# Side-chain swaps in a nanobody against a glutaredoxin domain

Our starting design is a 120-residue nanobody (VHH), modelled with its binding loops against a glutaredoxin domain-containing protein from an unclassified Caudoviricetes phage.

Target sequence: MSSEQFFIVYTKPKCPYCTLAVDLLNEHGKIFDVVDLLQDQKSMSYIKGRGCTTVPQVFTATQVGRHLQRKELIGGHADLVKYFKKKN

Starting design: QVQLQESGGGLVQAGGSLRLSCAASGSYYSLKFMGWYRQAPGKEREQVAGIYDIGSTDYADSVKGRFTISRDNDTVYLQMNSLKPEDTAVYYCAATESDLIPLFGEFDYWGQGTQVTVSS

Folding the sequences together gives this model.
């Protein structure tokens, strides 16, 4: 039940708030992908086109075949903290 | 609102040193990230160095080993050693209150810039 929700985290290198978001997902035992935007032009183009010009960007996701597909934008690390507090 | 004020720019001979300062003032919760950016004529603005409130630092490859960023509360410093003519640029201080870190230099707050000129 709790491991059904998947996530995607968009990050850049040397970003401690990106690391904190990833750590928070790990603390909650979630399955997720981490995308380095500086190494993935398709993802960078998507994030820019959506008007998201900051990191981290955390999405919920669903599994489609071998891949995770973005579902809803949660936001950054602070938003992810709030997201998990609502479950308490 | 946060106001950022740079100081310490000037003219220096190649091989010399300068120390830039950027002081933040105004009403704010905290500044999660402060950094230095530079823009030379005809070039894109680029990150030089950044420092997070949690102590982490980042440097452009072109300045590693020569420049050191440091922070005392909401004043950030850039110690620039072994300066080269290619370091000539306007240097800008930037900051954000958010843990959402800008990818493309879209910081909430910018200083007015300070000119650094390195003569050969």
């Amino acid at each position: 039940m709790s491991s059904e929700q998947f996530f995607i985290v968009y990050t850049k290198p040397k970003c401690p708030y990106c690391t904190l978001a990833v750590d928070l997902l790990n603390e909650h035992g979630k399955i997720f992908d981490v995308v380095d935007l500086l190494q993935d032009q398709k993802s960078m183009s998507y994030i820019k086109g959506r008007g998201c010009t900051t990191v981290p960007q955390v999405f919920t996701a669903t599994q489609v075949g071998r891949h995770l597909q973005r579902k809803e934008l949660i936001g950054g690390h602070a938003d992810l903290v709030k997201y998990f507090k609502k479950k308490n | 609102q946060v106001q950022l004020q740079e100081s310490g720019g000037g003219l220096v001979q190649a091989g010399g040193s300068l120390r830039l300062s950027c002081a933040a003032s105004g009403s704010y919760y905290s500044l999660k990230f402060m950094g230095w950016y530079r823009q030379a004529p005809g070039k894109e603005r680029e990150q030089v160095a950044g420092i997070y409130d949690i102590g982490s630092t980042d440097y452009a490859d072109s300045v590693k080993g020569r420049f050191t960023i440091s922070r005392d509360n909401d004043t950030v410093y850039l110690q620039m050693n072994s300066l080269k003519p290619e370091d000539t640029a306007v240097y800008y201080c930037a900051a954000t209150e958010s843990d959402l870190i800008p990818l493309f230099g879209e910081f909430d707050y910018w200083g007015q810039g300070t000119q650094v000129t390195v003569s050969s």

Residues are numbered sequentially along each chain, without antibody numbering conventions. All structures and binding effects here come from computation, not measurement.

The binder's CDR1 and CDR2 loops gather around the target's helical Pro16 and Tyr17, while binder Asp58 forms a salt bridge with target Lys14. CDR3 runs along the target loop containing Thr53, Thr54 and Val55, making backbone hydrogen bonds there, and reaches the target's Met44 and Lys48. Each candidate is built from the best design so far and compared with it.

## Leucine 103 to threonine

Binder Leu103, in CDR3, nestles among the target's Lys12, Leu37, Thr53, Thr54 and Val55, and its backbone hydrogen-bonds to that of Thr53. Applied to the starting design, the swap to threonine is predicted to strongly disfavor binding, and we set it aside.

No reliable pose emerges. Threonine is shorter and more polar than leucine, so it probably fills this niche poorly.

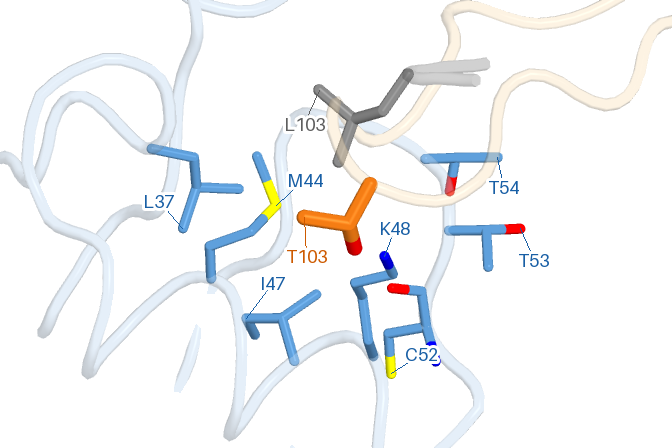
Leucine 103 to threonine, laid onto the earlier pose, with the old side chain gray, the new one orange and target residues, including Leu37, Thr53 and Thr54, blue. Dashes in these pictures mark polar contacts in a single prediction; a bond that most other predictions lack is treated as absent in the text.

## Aspartate 99 to serine

Binder Asp99, also in CDR3, rests against target Tyr17 and hydrogen-bonds to the backbone of target Ala78. It seems from the prediction that serine here is inconsequential for binding, so the starting design stays.

Ser99 keeps the Tyr17 contact but loses the hydrogen bond. In this setting, neither that bond nor the negative charge appears essential.

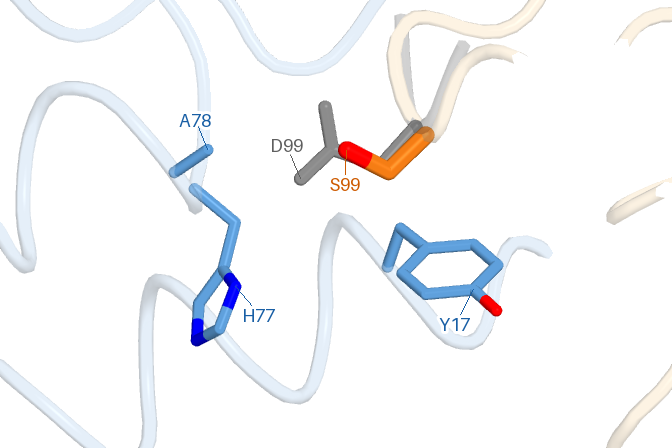
Aspartate 99 to serine, with target Tyr17, His77 and Ala78.

## Serine 30 to arginine and leucine 100 to alanine

Binder Ser30, in CDR1, has no lasting contact with the target, while Leu100, in CDR3, leans on target Thr54. This candidate probably binds more tightly than the starting design, according to the prediction, and both swaps carry forward.

Arg30 makes no consistent contact either. Ala100 still meets Thr54, and neighboring binder Asp99 gains a hydrogen bond to target His77. A smaller residue at 100 may let the loop settle, but we cannot divide the credit between the swaps.

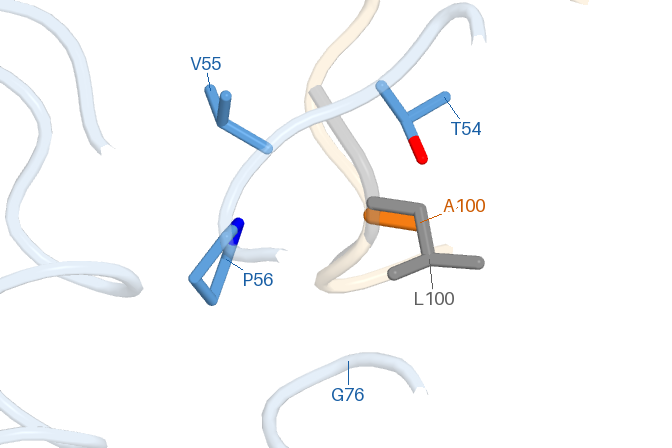
Leucine 100 to alanine, with target Thr54, Val55, Pro56 and Gly76.

## Leucine 103 to tyrosine

Binder Leu103 still sits between target Lys12, Leu37 and the Thr53 loop. The modelled complex with tyrosine here is likely far looser than with the best design so far, so leucine stays.

The candidate has no dependable pose. With both a smaller and a larger polar replacement faring badly, the niche seems suited to leucine's size and nonpolar shape.

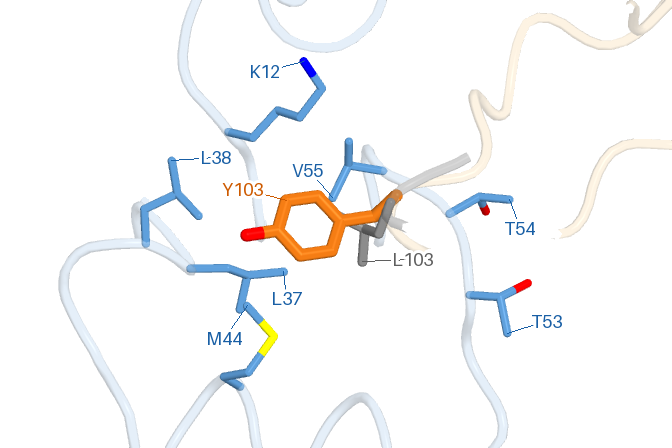
Leucine 103 to tyrosine, with target residues including Lys12, Leu37, Met44 and Thr53.

## Aspartate 99 to phenylalanine and phenylalanine 104 to alanine

Binder Asp99 now touches target Tyr17 and His77, hydrogen-bonding to His77 and the Ala78 backbone. Binder Phe104, in CDR3, lies against target Met44, Lys48 and Thr53. Together, these swaps are predicted to disfavor binding heavily, and neither is kept.

The model cannot place this binder with confidence. One swap puts a ring at a polar site and the other removes a ring from a broad contact, so either could be responsible.

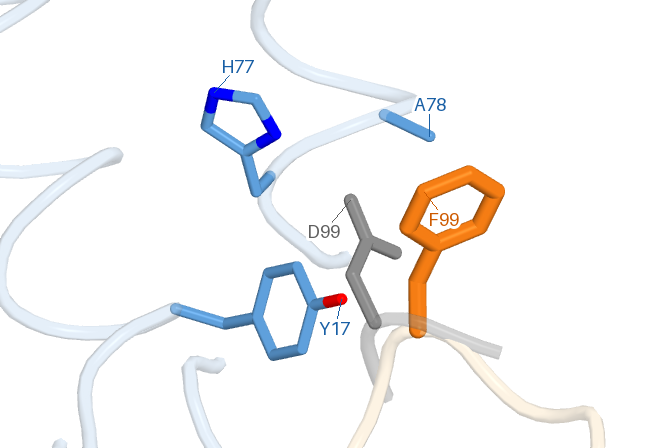
Aspartate 99 to phenylalanine, with target Tyr17, His77 and Ala78.

## Aspartate 99 to proline and isoleucine 101 to leucine

Binder Asp99 has the same partners as before. Ile101, in CDR3, touches target Tyr17 and makes a backbone hydrogen bond with target Val55. This pair appears highly unfavorable to predicted binding and is dropped.

The pose is uncertain. Proline restricts the backbone and lacks aspartate's polar side chain, while leucine moves a branch point, and we cannot separate their effects.

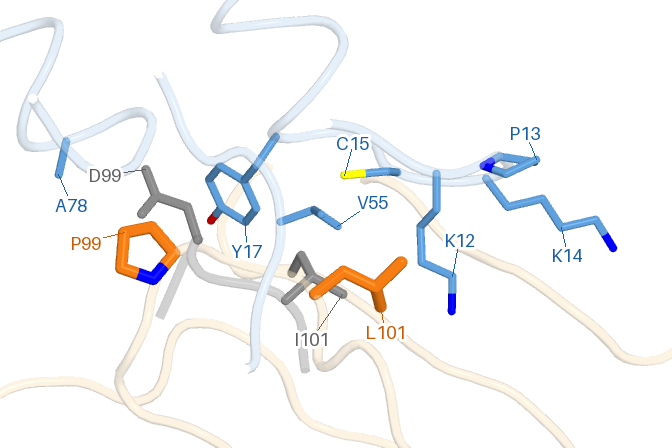
Aspartate 99 to proline and isoleucine 101 to leucine, with target residues including Tyr17, Val55 and Ala78.

## Aspartate 99 to tyrosine

This swap changes only binder Asp99, with its hydrogen bonds to target His77 and Ala78. The predicted verdict is probably much looser binding than the best design so far, and aspartate remains.

No trustworthy pose results. Since serine is tolerated in the starting design, the ring's bulk is a likelier problem than the lost charge.

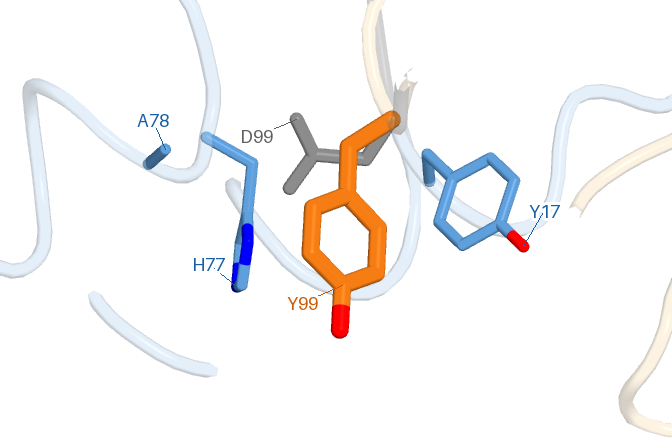
Aspartate 99 to tyrosine, with target Tyr17, His77 and Ala78.

## Tyrosine 52 to leucine

Binder Tyr52, in CDR2, presses against target Pro16 and Tyr17. The complex bearing leucine is expected to be much looser than with the best design so far, so we keep tyrosine.

The model settles on no clear arrangement. Aromatic rings often stack well against proline, and leucine probably cannot supply the same flat surface.

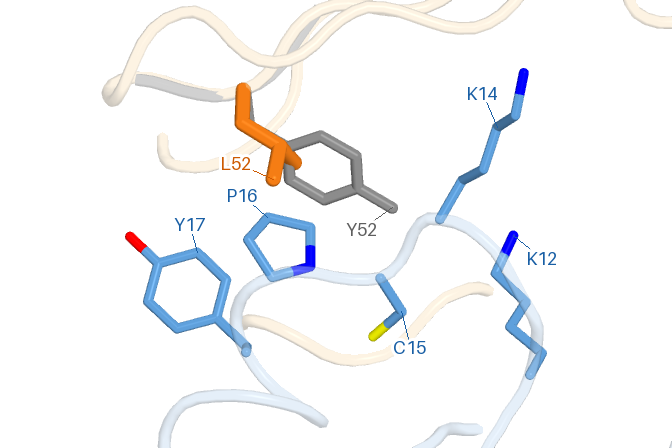
Tyrosine 52 to leucine, laid onto the earlier pose, with target residues including Pro16 and Tyr17.

## Lysine 32 to isoleucine

Binder Lys32, in CDR1, lies against target Tyr17. Applied to the best design so far, isoleucine disfavors predicted binding and is not retained.

Ile32 still touches Tyr17, but binder Ile54 loses its own contact with that ring. Lysine's long, flexible chain may accommodate this cluster better than a branched one does.

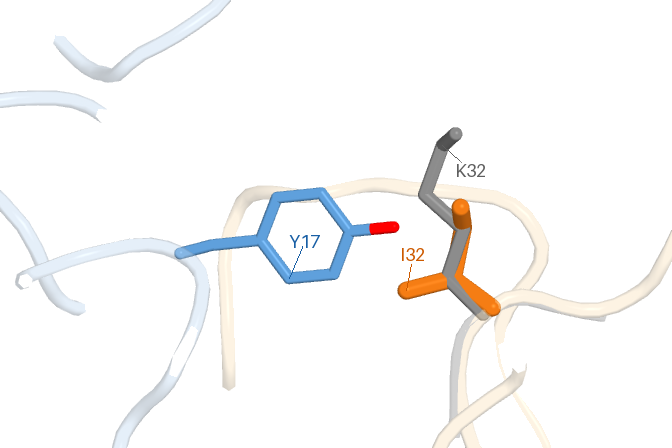
Lysine 32 to isoleucine, with target Tyr17.

## Proline 102 to arginine

Binder Pro102, in CDR3, only grazes target Thr53 and Thr54. It seems that arginine here is very unfavorable to computed binding, and proline stays.

There is no credible pose, and such light contacts do not explain the loss. Proline may shape the loop so that binder Leu103 and Phe104 reach their partners.

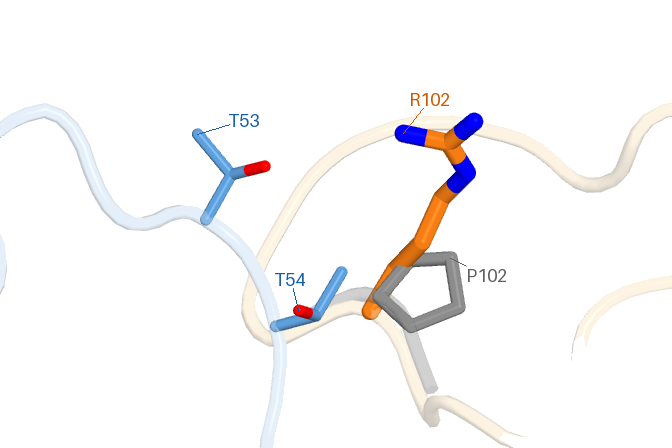
Proline 102 to arginine, with target Thr53 and Thr54.

## Isoleucine 101 to proline

Binder Ile101 contacts target Tyr17 and pairs its backbone with target Val55. With proline, the prediction is for probably much tighter binding, and this candidate becomes the best design so far.

Pro101 merely brushes target Thr54, and the Val55 hydrogen bond is gone. Binder Ser98 now meets Thr54, while binder Asp99 gains contact with target Pro56 and trades its earlier hydrogen bonds for one to the His77 backbone. Binder Asp58 loses its close packing against target Lys14 but keeps the salt bridge.

Consecutive prolines may stiffen CDR3 in a shape that suits the target. A residue can thus matter through loop geometry while making little contact itself.

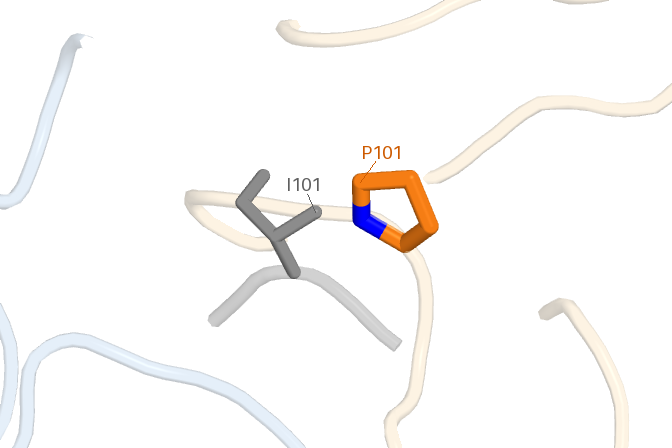
Isoleucine 101 to proline, with the old binder laid onto the new pose and no target residue close enough to draw.

## Isoleucine 54 to tryptophan

Binder Ile54, in CDR2, sits against target Pro16 and Tyr17. The complex with tryptophan is predicted to be far looser than with the best design so far, so the swap is discarded.

The binder's placement becomes uncertain. The large indole ring probably crowds a helix surface that compact isoleucine fits.

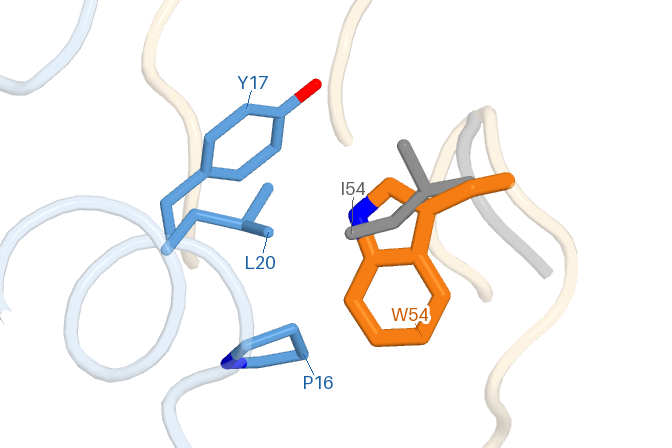
Isoleucine 54 to tryptophan, laid onto the earlier pose, with target Pro16, Tyr17 and Leu20.

## Aspartate 58 to asparagine and aspartate 99 to isoleucine

Binder Asp58, in CDR2, pairs its charge with target Lys14. Binder Asp99 touches target Tyr17 and Pro56 and hydrogen-bonds to the His77 backbone. Applied together, the swaps are computed to disfavor binding sharply, and both are left behind.

No firm pose is found. Asparagine cannot form the salt bridge and isoleucine has no hydrogen-bonding side chain, so either change might account for the result.

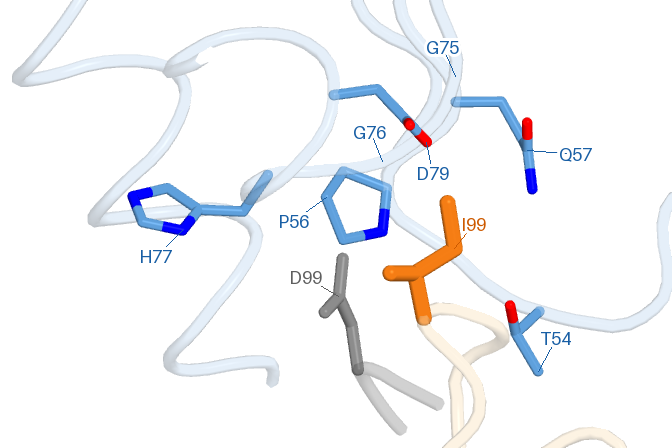
Aspartate 99 to isoleucine, laid onto the earlier pose, with target residues including Thr54, Pro56 and His77.

## Aspartate 99 to serine and phenylalanine 104 to tryptophan

Binder Asp99 sits by target Tyr17, Pro56 and His77, and binder Phe104 by target Met44, Lys48 and Thr53. This combination looks strongly unfavorable to modelled binding and is not adopted.

The pose is unreliable. Serine's earlier neutrality casts suspicion on the larger ring at 104, but Asp99 has since changed partners, so the cause remains open.

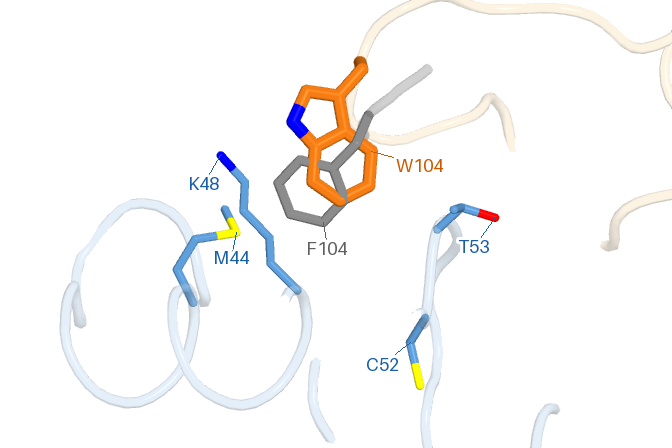
Phenylalanine 104 to tryptophan, with target Met44, Lys48, Cys52 and Thr53.

## Leucine 103 to tyrosine, alongside proline 101

In the reshaped loop, binder Leu103 touches target Lys12, Thr53 and Thr54 and retains its backbone hydrogen bond to Thr53. Tyrosine probably gives much looser predicted binding than the best design so far, so leucine stays.

Tyr103 instead contacts target Leu37, Leu38 and Met44, and the backbone bond disappears. The ring seems to find room only by leaving leucine's position.

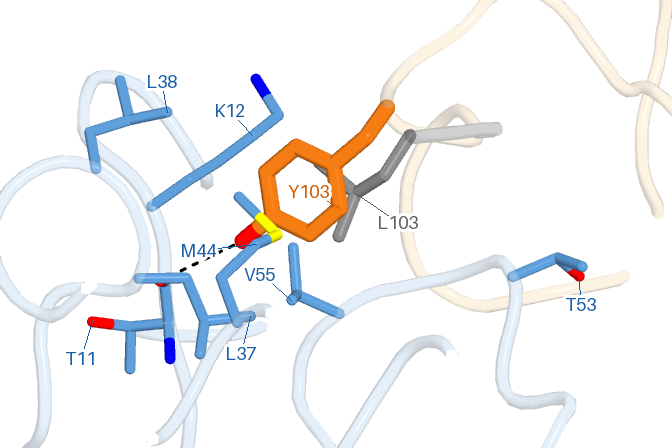
Leucine 103 to tyrosine, with target residues including Leu37, Leu38, Met44 and Thr53.

## Aspartate 99 to glycine and alanine 100 to proline

Binder Asp99 contacts target Tyr17, Pro56 and His77, while binder Ala100 skims target Thr54 and Val55. The modelled complex bearing both swaps is likely far looser than with the best design so far, and neither is kept.

No convincing pose appears. Glycine removes a side chain and frees the backbone, while proline constrains it, and either could disturb the loop.

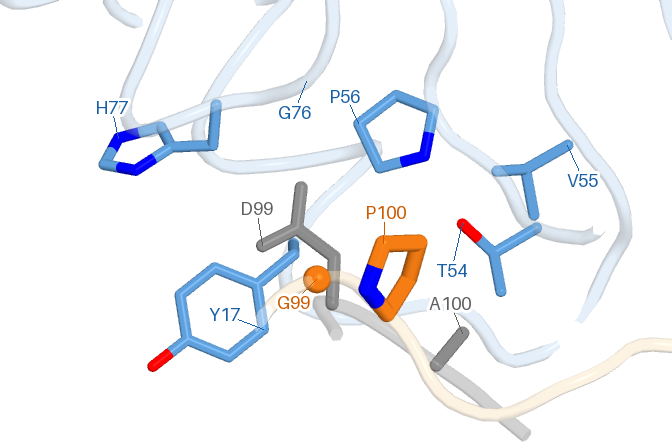
Aspartate 99 to glycine and alanine 100 to proline, laid onto the earlier pose, with target residues including Tyr17, Thr54, Pro56 and His77.

## The resulting design

The overall best carries serine 30 to arginine, leucine 100 to alanine and isoleucine 101 to proline. It is predicted to bind far better than the start, with moderate confidence in its interface.

Final design: QVQLQESGGGLVQAGGSLRLSCAASGSYYRLKFMGWYRQAPGKEREQVAGIYDIGSTDYADSVKGRFTISRDNDTVYLQMNSLKPEDTAVYYCAATESDAPPLFGEFDYWGQGTQVTVSS

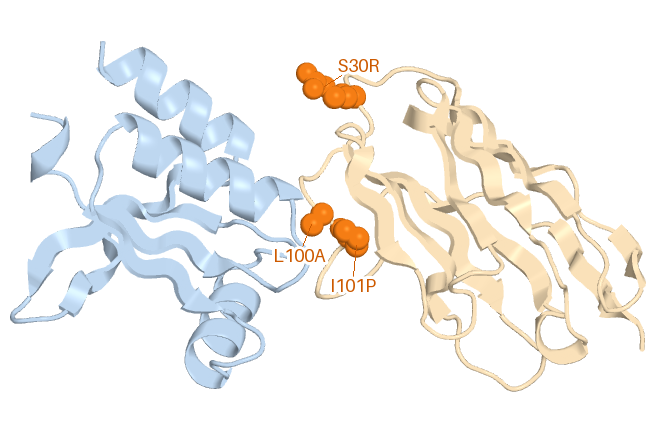
The whole final complex, with the target pale blue, the binder pale orange and side chains that differ from the start as orange spheres.

## What this target wants from a binder

Around target Pro16 and Tyr17, the predictions favor an aromatic binder Tyr52, a compact Ile54 and a long, flexible Lys32. Binder Asp53 hydrogen-bonds to Tyr17 and Asp58 pairs with target Lys14, though neither is tested alone.

Along the target's Thr53 loop, they favor prolines at binder positions 101 and 102, followed by a medium-sized, nonpolar Leu103 that keeps its backbone hydrogen bond. Binder Phe104 covers target Met44 and Lys48, and a small polar residue at 99 suits the space by target Tyr17 and His77, although Phe104 is only ever swapped in pairs. Arg30 and Ala100 are supported only together.

The predictions argue against bulky rings at binder positions 54, 99 and 103, threonine at 103, leucine at 52, isoleucine at 32 and arginine at 102. Overall, they favor a constrained CDR3 with closely fitting side chains.